The target was a STAS/SEC14 domain-containing protein from Aquabacterium sp.: MPYTMAFDQEGSYLTVIHTGLVTLDELERGRIEATQRLQDANCLRMMVNLLGKQQELSAFDLYRFNVGNAAALPPLLRVAVLHRPEHRREADYMAELAQRSGINLNVFTQHDLAIEWLLSGQRLSDLPLA

The starting binder was a nanobody: QVQLQESGGGLVQAGGSLRLSCAASGTIFDLAVMGWYRQAPGKERELVASIVRFLFEEYADSVKGRFTISRDNAKNTVYLQMNSLKPEDTAVYYCAVLEGGAGRAGGFTEYWGQGTQVTVSS

Modelled complex:
């Protein structure tokens, strides 16, 4: 498979890694598998690591992917997308489409900033103790 | 509803130029992607060029440097300027627009033109 996925050691988020010539079909298959694993683990945080992706997807394919995301992703899911700096146009379009669709998705070029944002959405001190 | 009308195809000798137009009726979402696909006999349809308003343009490798996509926002019309045409560019060219379906309720629409023939003789 051209992608892999695993939870971090603490189970706080799922990371999906795509490498090579990544197609819309691969992204859609990855979404199906990732969604199942997130549901099984009751996890609402996902990192999508696209640093190994060789080419940008077409705007048509990005649009189609976003429509599928809007229909299939859990409403409370937080998604961080890690992308190569030279793929900024793809990343910006993906983020704009997600925003218009109510998908909580942000894009990053630095892994540590992506993790910081991904984990910042809910603090244990803000949860009720009951 | 969006309706698409292509025009500008025809027969041209190799090295020549054509300009395709696609006029879209109705309201177009500002993040919609508009563009051109082509299909030669016996081949699968392939993306030629696309444009997202105010953001970027994209081109297939086989047409980079020869084709230019542009949009007239006032007319809701997208253009494909095709220069230095080769016999390999012979195909039916289809205008395409994707919009809608961004919300959680789903339901996006792909709009396609009827197609316009481009024939490049050697």
């Amino acid at each position: 498979m051209p992608y892999t996925m695993a939870f971090d050691q603490e189970g706080s988020y799922l990371t999906v890694i795509h490498t090579g010539l990544v197609t819309l079909d691969e992204l859609e298959r990855g979404r199906i598998e990732a969604t199942q694993r997130l549901q099984d683990a009751n996890c609402l945080r996902m990192m999508v690591n696209l640093l190994g992706k060789q080419q940008e997807l077409s705007a048509f394919d990005l649009y189609r992917f976003n429509v599928g995301n809007a229909a299939a992703l859990p409403p409370l899911l937080r998604v961080a997308v890690l992308h190569r700096p030279e793929h900024r146009r793809e990343a910006d379009y993906m983020a704009e489409l997600a925003q218009r669709s109510g998908i909580n998705l942000n894009v990053f070029t630095q892994h540590d900033l992506a993790i910081e944002w991904l984990l910042s959405g809910q603090r244990l001190s803000d949860l009720p103790l009951a | 509803q969006v309706q698409l009308q292509e025009s500008g195809g025809g027969l041209v000798q190799a090295g020549g130029s054509l300009r395709l137009s696609c006029a879209a009726s109705g309201t177009i979402f500002d993040l919609a992607v508009m563009g051109w696909y082509r299909q030669a006999p016996g081949k699968e349809r392939e993306l030629v060029a696309s444009i997202v308003r105010f953001l970027f343009e994209e081109y297939a490798d086989s047409v980079k440097g020869r084709f230019t996509i542009s949009r007239d926002n006032a007319k809701n019309t997208v253009y494909l300027q095709m220069n230095s045409l080769k016999p390999e560019d012979t195909a039916v060219y289809y205008c395409a627009v994707l919009e809608g379906g961004a919300g959680r309720a789903g339901g996006f629409t792909e709009y396609w033109g009827q197609g316009t023939q481009v024939t490049v003789s050697s």

The site was largely helical. Target F60 lay among binder V33, Y37, L47, S50, A96 and L98, while target Y93 met binder L31, V52 and F56. Salt bridges joined binder D30 to target R100 and binder E110 to target R64.

Numbering is sequential along each chain and follows no antibody scheme, and residues are the binder's unless marked as the target's. All structures and outcomes were computed, not measured. Each round modified the reference, the best design up to that point.

Round 1 swapped V52→L in CDR2 and G101→I in CDR3. Put simply, the binder was predicted to stick far less tightly. Leucine rested on target Y93 as valine had, isoleucine lost glycine's faint touch on target V67, and F29 left target Y63. These modest shifts did not explain so large a drop, and the starting design remained the reference.

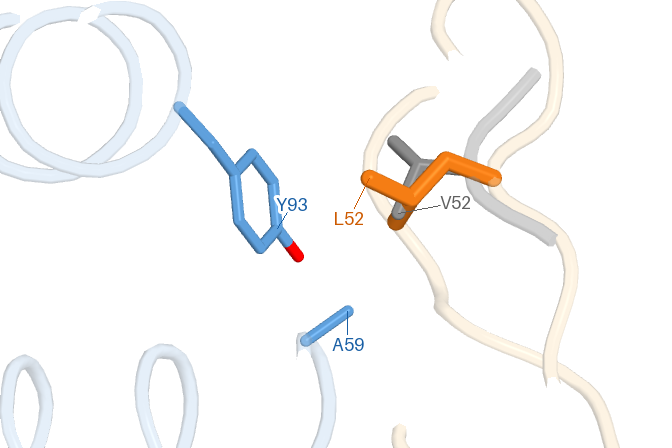
V52→L beside target A59 and Y93, with the old side chain gray, the new one orange and target residues blue. Dashes in these pictures mark polar contacts in a single prediction; the description keeps to bonds found in a majority of the models.

Round 2 made A96→G and G100→N in CDR3. The variant looked like a worse binder than the reference in the prediction. N100 kept a backbone hydrogen bond to target Y63 and added packing there, but G96 no longer reached target F60. Losing that methyl group may have outweighed the gain.

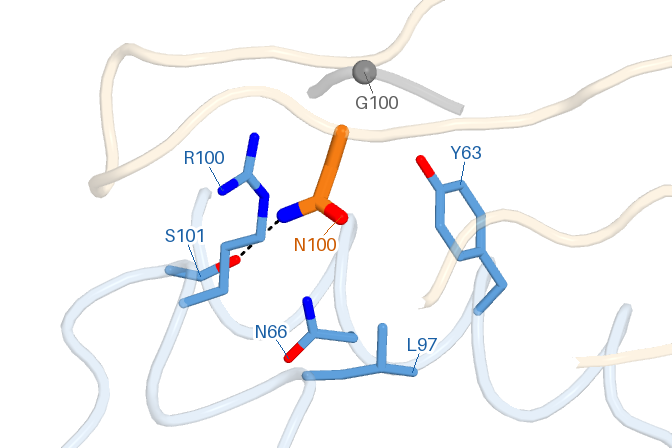
G100→N near target Y63, N66, L97, R100 and S101.

Round 3 combined A32→P in CDR1 with F54→T and E58→S in CDR2. With these swaps, recognition was expected to improve. Proline settled against target Y63, which alanine had only grazed, and neither residue at 54 made steady contact. Serine gave up glutamate's packing and its hydrogen bond to the backbone of target A59, a bond that S50 now supplied. F56 reached target L62, although F29 lost its packing and L31 a hydrogen bond. No swap could be credited alone, and all three entered the reference.

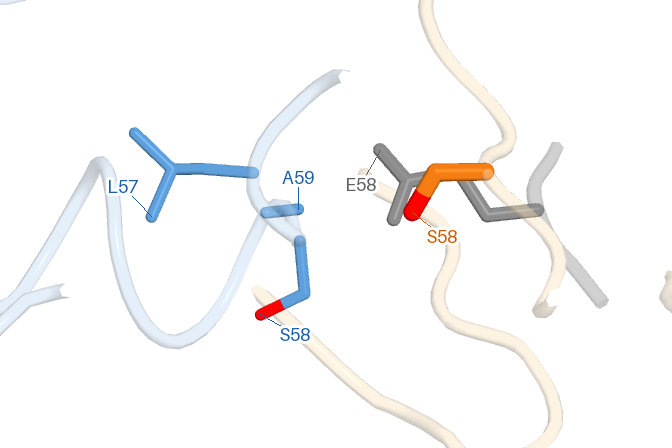
E58→S beside target L57, S58 and A59.

Round 4 paired V52→L with G100→A. This binder was predicted to stick more tightly and became the reference. The longer leucine spanned target Y93 and L97, plausibly covering more nonpolar surface, while alanine, like glycine, only brushed target Y63. S50 gained packing on target A59, and L55 on target Y93. Given round 1, the worth of L52 apparently depended on the changes around it.

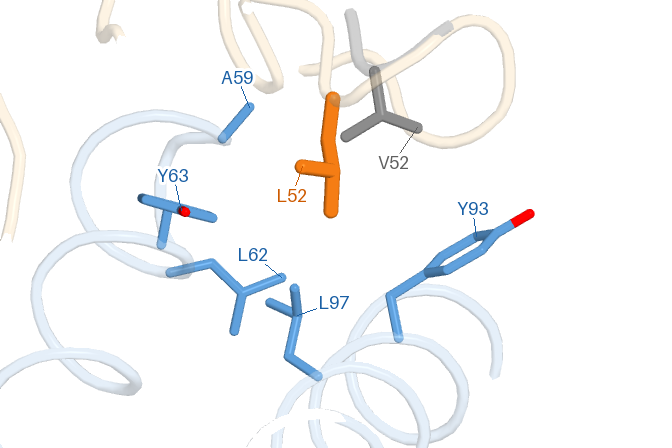
V52→L among target A59, L62, Y63, Y93 and L97.

Round 5 introduced V33→D in CDR1 with S50→N and F56→Q in CDR2. The modelled variant looked like a far worse binder, and no reliable complex emerged. V33 had lain against target A59, F60 and Y63, and F56 against target A59, L62, R89, E90 and Y93. Charged or polar replacements probably paid too much to shed water in these places.

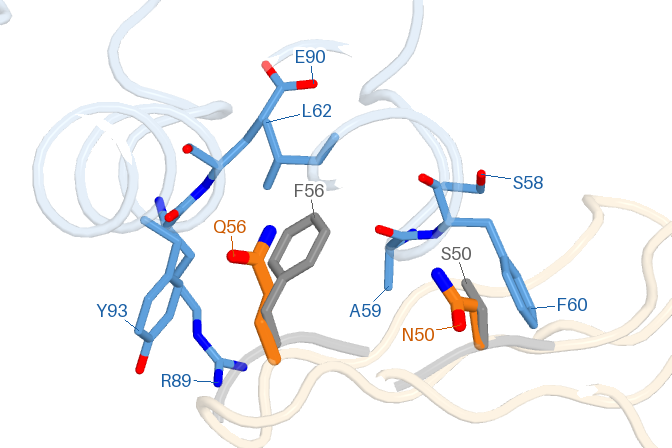
F56→Q and S50→N laid onto the reference pose, near target A59, F60, R89 and Y93.

Round 6 made G35→L, S50→F and V97→L, one in each CDR. Recognition was predicted to deteriorate sharply, with no dependable binding pose. All three original residues bordered target F60, so extra bulk may have crowded its ring. Phenylalanine also lacked the hydroxyl with which S50 could bond to the backbone of target A59.

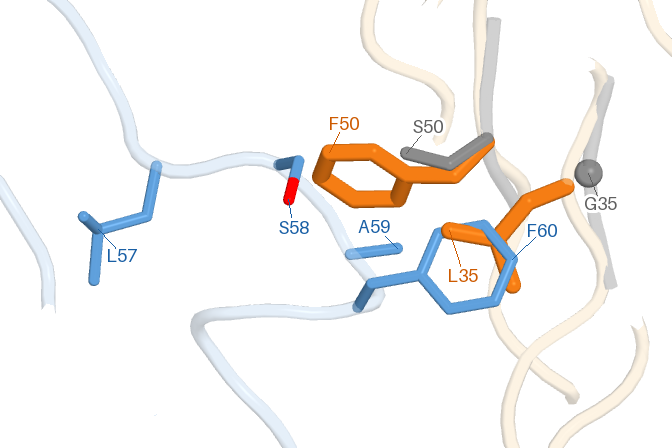
S50→F and G35→L laid onto the reference pose, near target A59 and F60.

Round 7 tried F56→Y with A100→L. In short, the computed grip on the target loosened. Tyrosine retained the ring contacts and added a hydrogen bond to the backbone of target L57, while L100 still only skimmed target Y63. Meanwhile, L52 parted from target L97 and L55 from target Y93. The added bond was not enough to carry the pair.

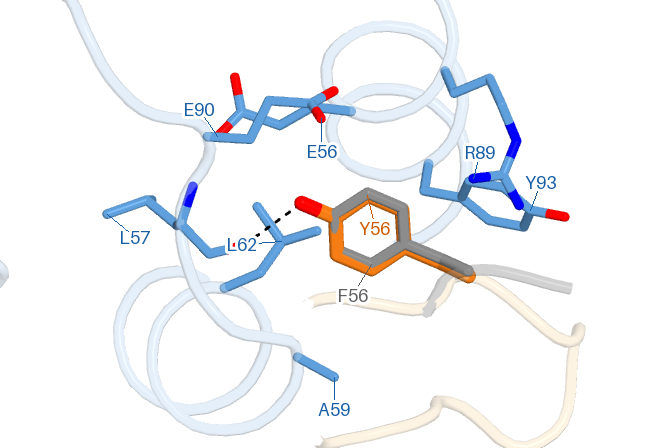
F56→Y among target L57, A59, L62, R89, E90 and Y93.

Round 8 brought G35→A and V97→Y. In the model this looked like a much poorer binder, one that could not be placed with confidence. Both original residues had only grazed target F60. As in round 6, enlarging them may have distorted the surface that received it.

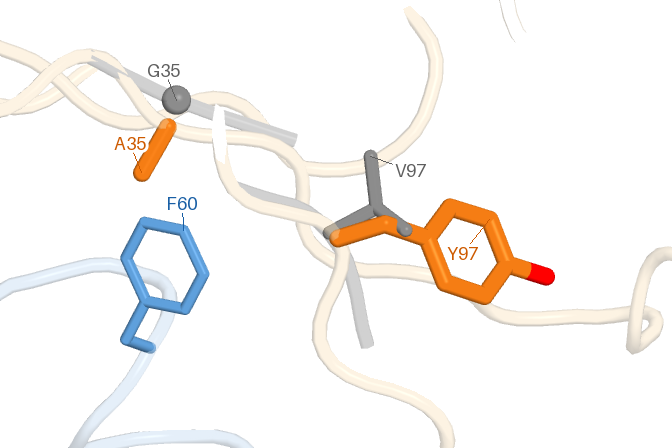
G35→A and V97→Y laid onto the reference pose, beside target F60.

Round 9 swapped S50→N and S58→W. Predicted recognition deteriorated greatly. Asparagine preserved serine's contacts with target A59 and F60. Tryptophan traded a hydrogen bond to the backbone of target A59 for one to that of target E56, and lay along target L57 and S58. The contacts alone did not account for the loss.

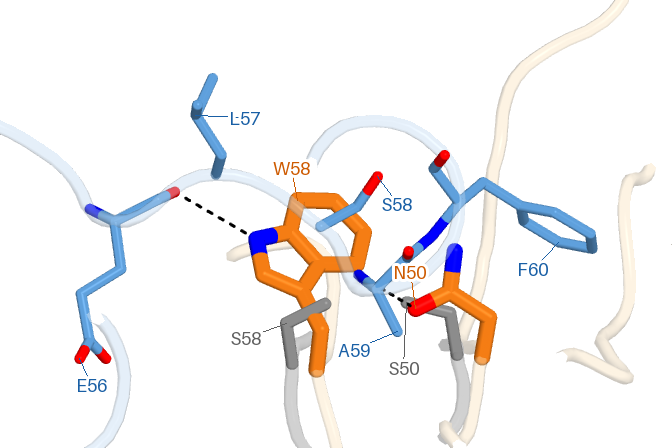
S50→N and S58→W beside target E56, L57, S58, A59 and F60.

Round 10 combined V33→W and F56→N with G107→I in CDR3. The binder was expected to hold far less tightly, and its position on the target was uncertain. Tryptophan may have been too large for valine's place against target F60 and Y63, and asparagine too small and polar to replace a ring. G107 had made only glancing contact with target V67.

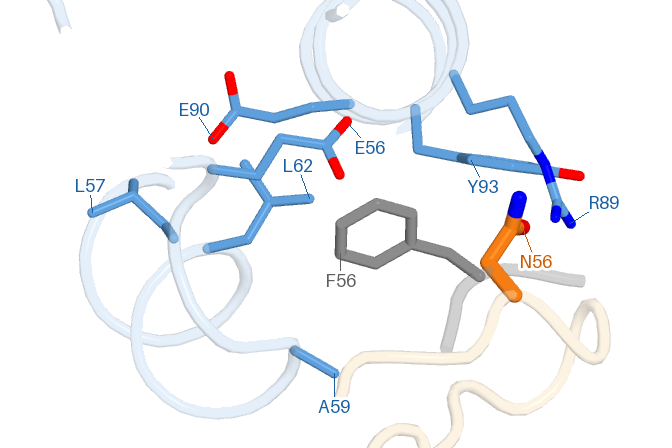
F56→N laid onto the reference pose, near target A59, L62, R89, E90 and Y93.

Round 11 made S50→I and S58→F. The computed variant looked far worse than the reference and yielded no trustworthy complex. Both serines had hydrogen-bonded to the backbone of target A59. Larger, nonpolar side chains could not do so, and probably obstructed a close approach.

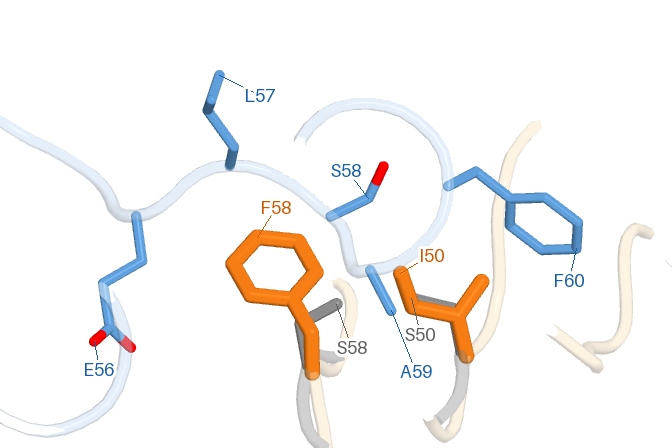
S50→I and S58→F laid onto the reference pose, near target S58, A59 and F60.

Round 12 joined I51→M and S58→Y in CDR2 to R104→V in CDR3. Recognition was expected to deteriorate. Position 51 stayed marginal to the interface. Tyrosine lay along target E56, L57 and S58 but lost the bond to target A59, while valine touched target S101 without arginine's bond to its backbone or its contact with target A70. New packing seemingly failed to repay these losses.

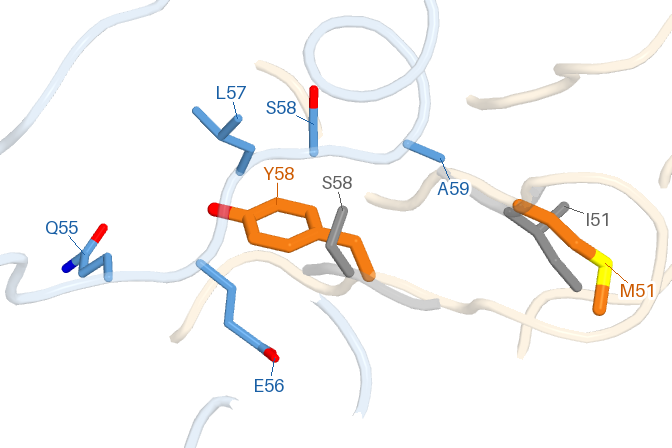
S58→Y and I51→M beside target Q55, E56, L57, S58 and A59.

Round 13 paired R53→L in CDR2 with F108→V in CDR3. Put simply, the modelled binder stuck much less tightly. Leucine removed a positive charge near target R100, which in principle eased repulsion. Valine, however, touched target Y63 in place of the ring's contacts with target R64 and V67, and R104 lost its bond to target S101. The missing ring was a plausible cause, though it was not tested alone.

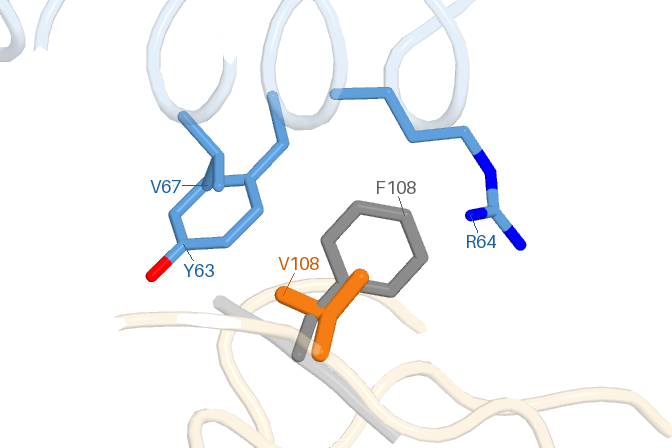
F108→V beside target Y63, R64 and V67.

Round 14 introduced L52→K, L98→F and G107→S. The variant looked like a far weaker binder in the prediction, with no credible pose. Lysine brought a charge to where leucine had covered target Y93 and L97, and a rigid ring may have fitted poorly where L98 had met target F60 and Y63. The share of the peripheral swap at 107 was unknown.

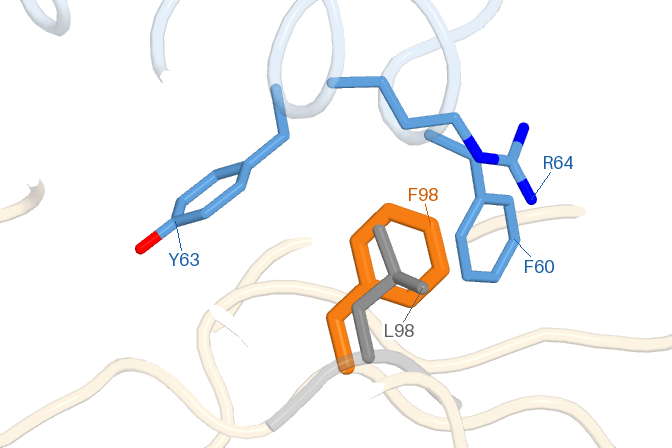
L98→F beside target F60, Y63 and R64.

Round 15 made L55→F and F56→W in CDR2. With these swaps, computed recognition fell steeply. Position 55 lost its backbone hydrogen bond to target R89, both positions lost target Y93, and S50 and S58 each gave up a contact with target A59. The larger neighbours may have kept the loop from seating.

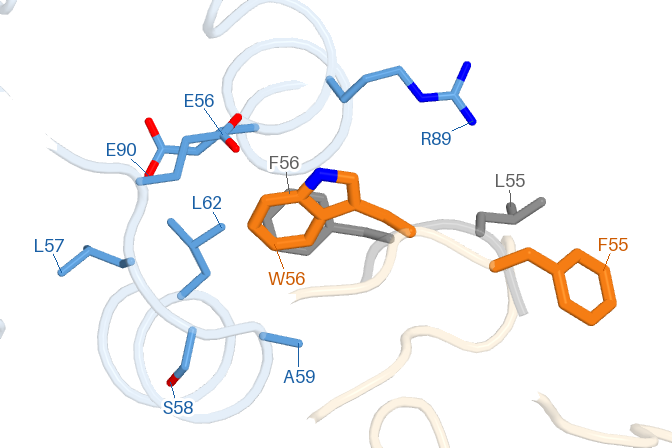
F56→W and L55→F near target A59, L62, R89 and E90.

Round 16 made L55→G and F56→Y. The binder was predicted to stick more tightly and became the reference. Glycine lost leucine's packing on target Y93 but kept the backbone bond to target R89. Tyrosine again bonded to the backbone of target L57, and T54 gained packing and a backbone bond with target Y93, although S58 lost its bond to target A59. Since Y56 had also appeared in the poorer variant of round 7, context seemed to matter: glycine may have let the loop relax, or L100 may have been the earlier burden.

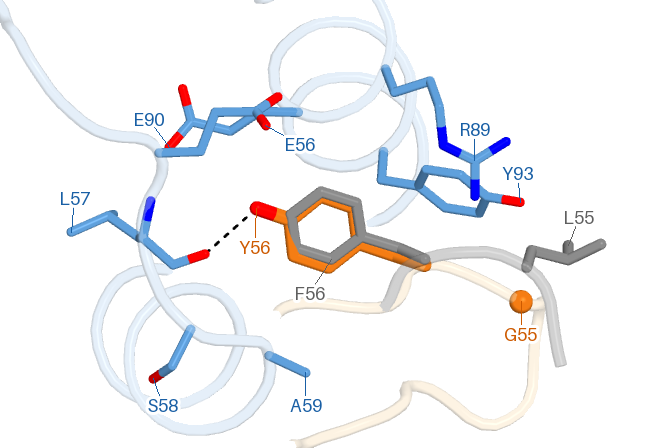
F56→Y and L55→G near target L57, A59, R89, E90 and Y93.

Round 17 combined G35→L with Y56→V. The modelled variant looked far worse than the reference and had no reliable placement. Valine offered neither tyrosine's broad face nor its hydroxyl, and leucine at 35 again risked crowding target F60.

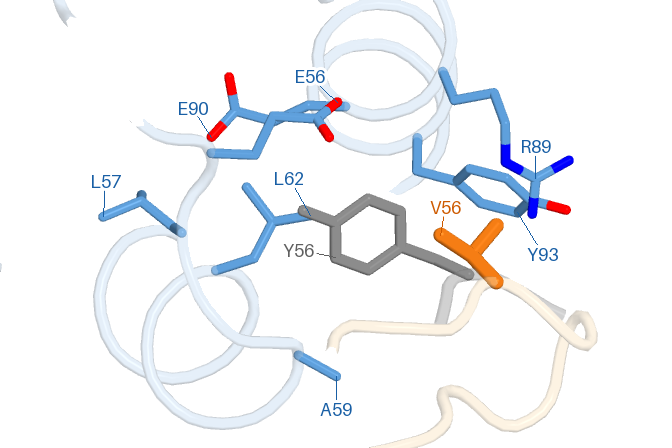
Y56→V laid onto the reference pose, near target L57, A59, L62, R89, E90 and Y93.

The best design was that of round 16, predicted to bind far better than the start. It carried A32→P, V52→L, F54→T, L55→G, F56→Y, E58→S and G100→A: QVQLQESGGGLVQAGGSLRLSCAASGTIFDLPVMGWYRQAPGKERELVASILRTGYESYADSVKGRFTISRDNAKNTVYLQMNSLKPEDTAVYYCAVLEAGAGRAGGFTEYWGQGTQVTVSS

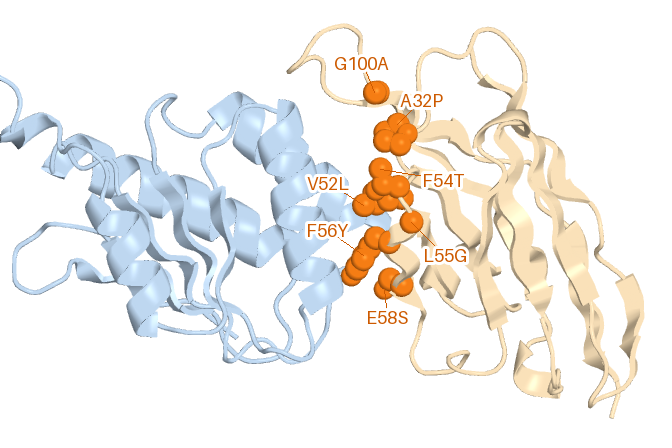
The final complex, with the target pale blue, the binder pale orange and side chains that differ from the start as orange spheres.

The predictions favored a binder that cradled target F60 with V33, Y37, L47, S50, A96 and L98, and kept positions 35 and 50 small. They favored phenylalanine or tyrosine at 56, best as tyrosine beside G55, with aliphatic L52 and small, polar T54 joining that ring on target Y93. Serine suited 50 and 58, close to the target's backbone. P32 and aromatic F108 covered target Y63, and acidic E110 paired with target R64.

The predictions disfavored variants with added bulk around target F60, a charge at 33 or 52, an aromatic residue at 58, tryptophan at 56, or no ring at 56 or 108. Because the swaps always came in combination, these preferences remained inferences. Added contacts alone did not ensure a better predicted binder.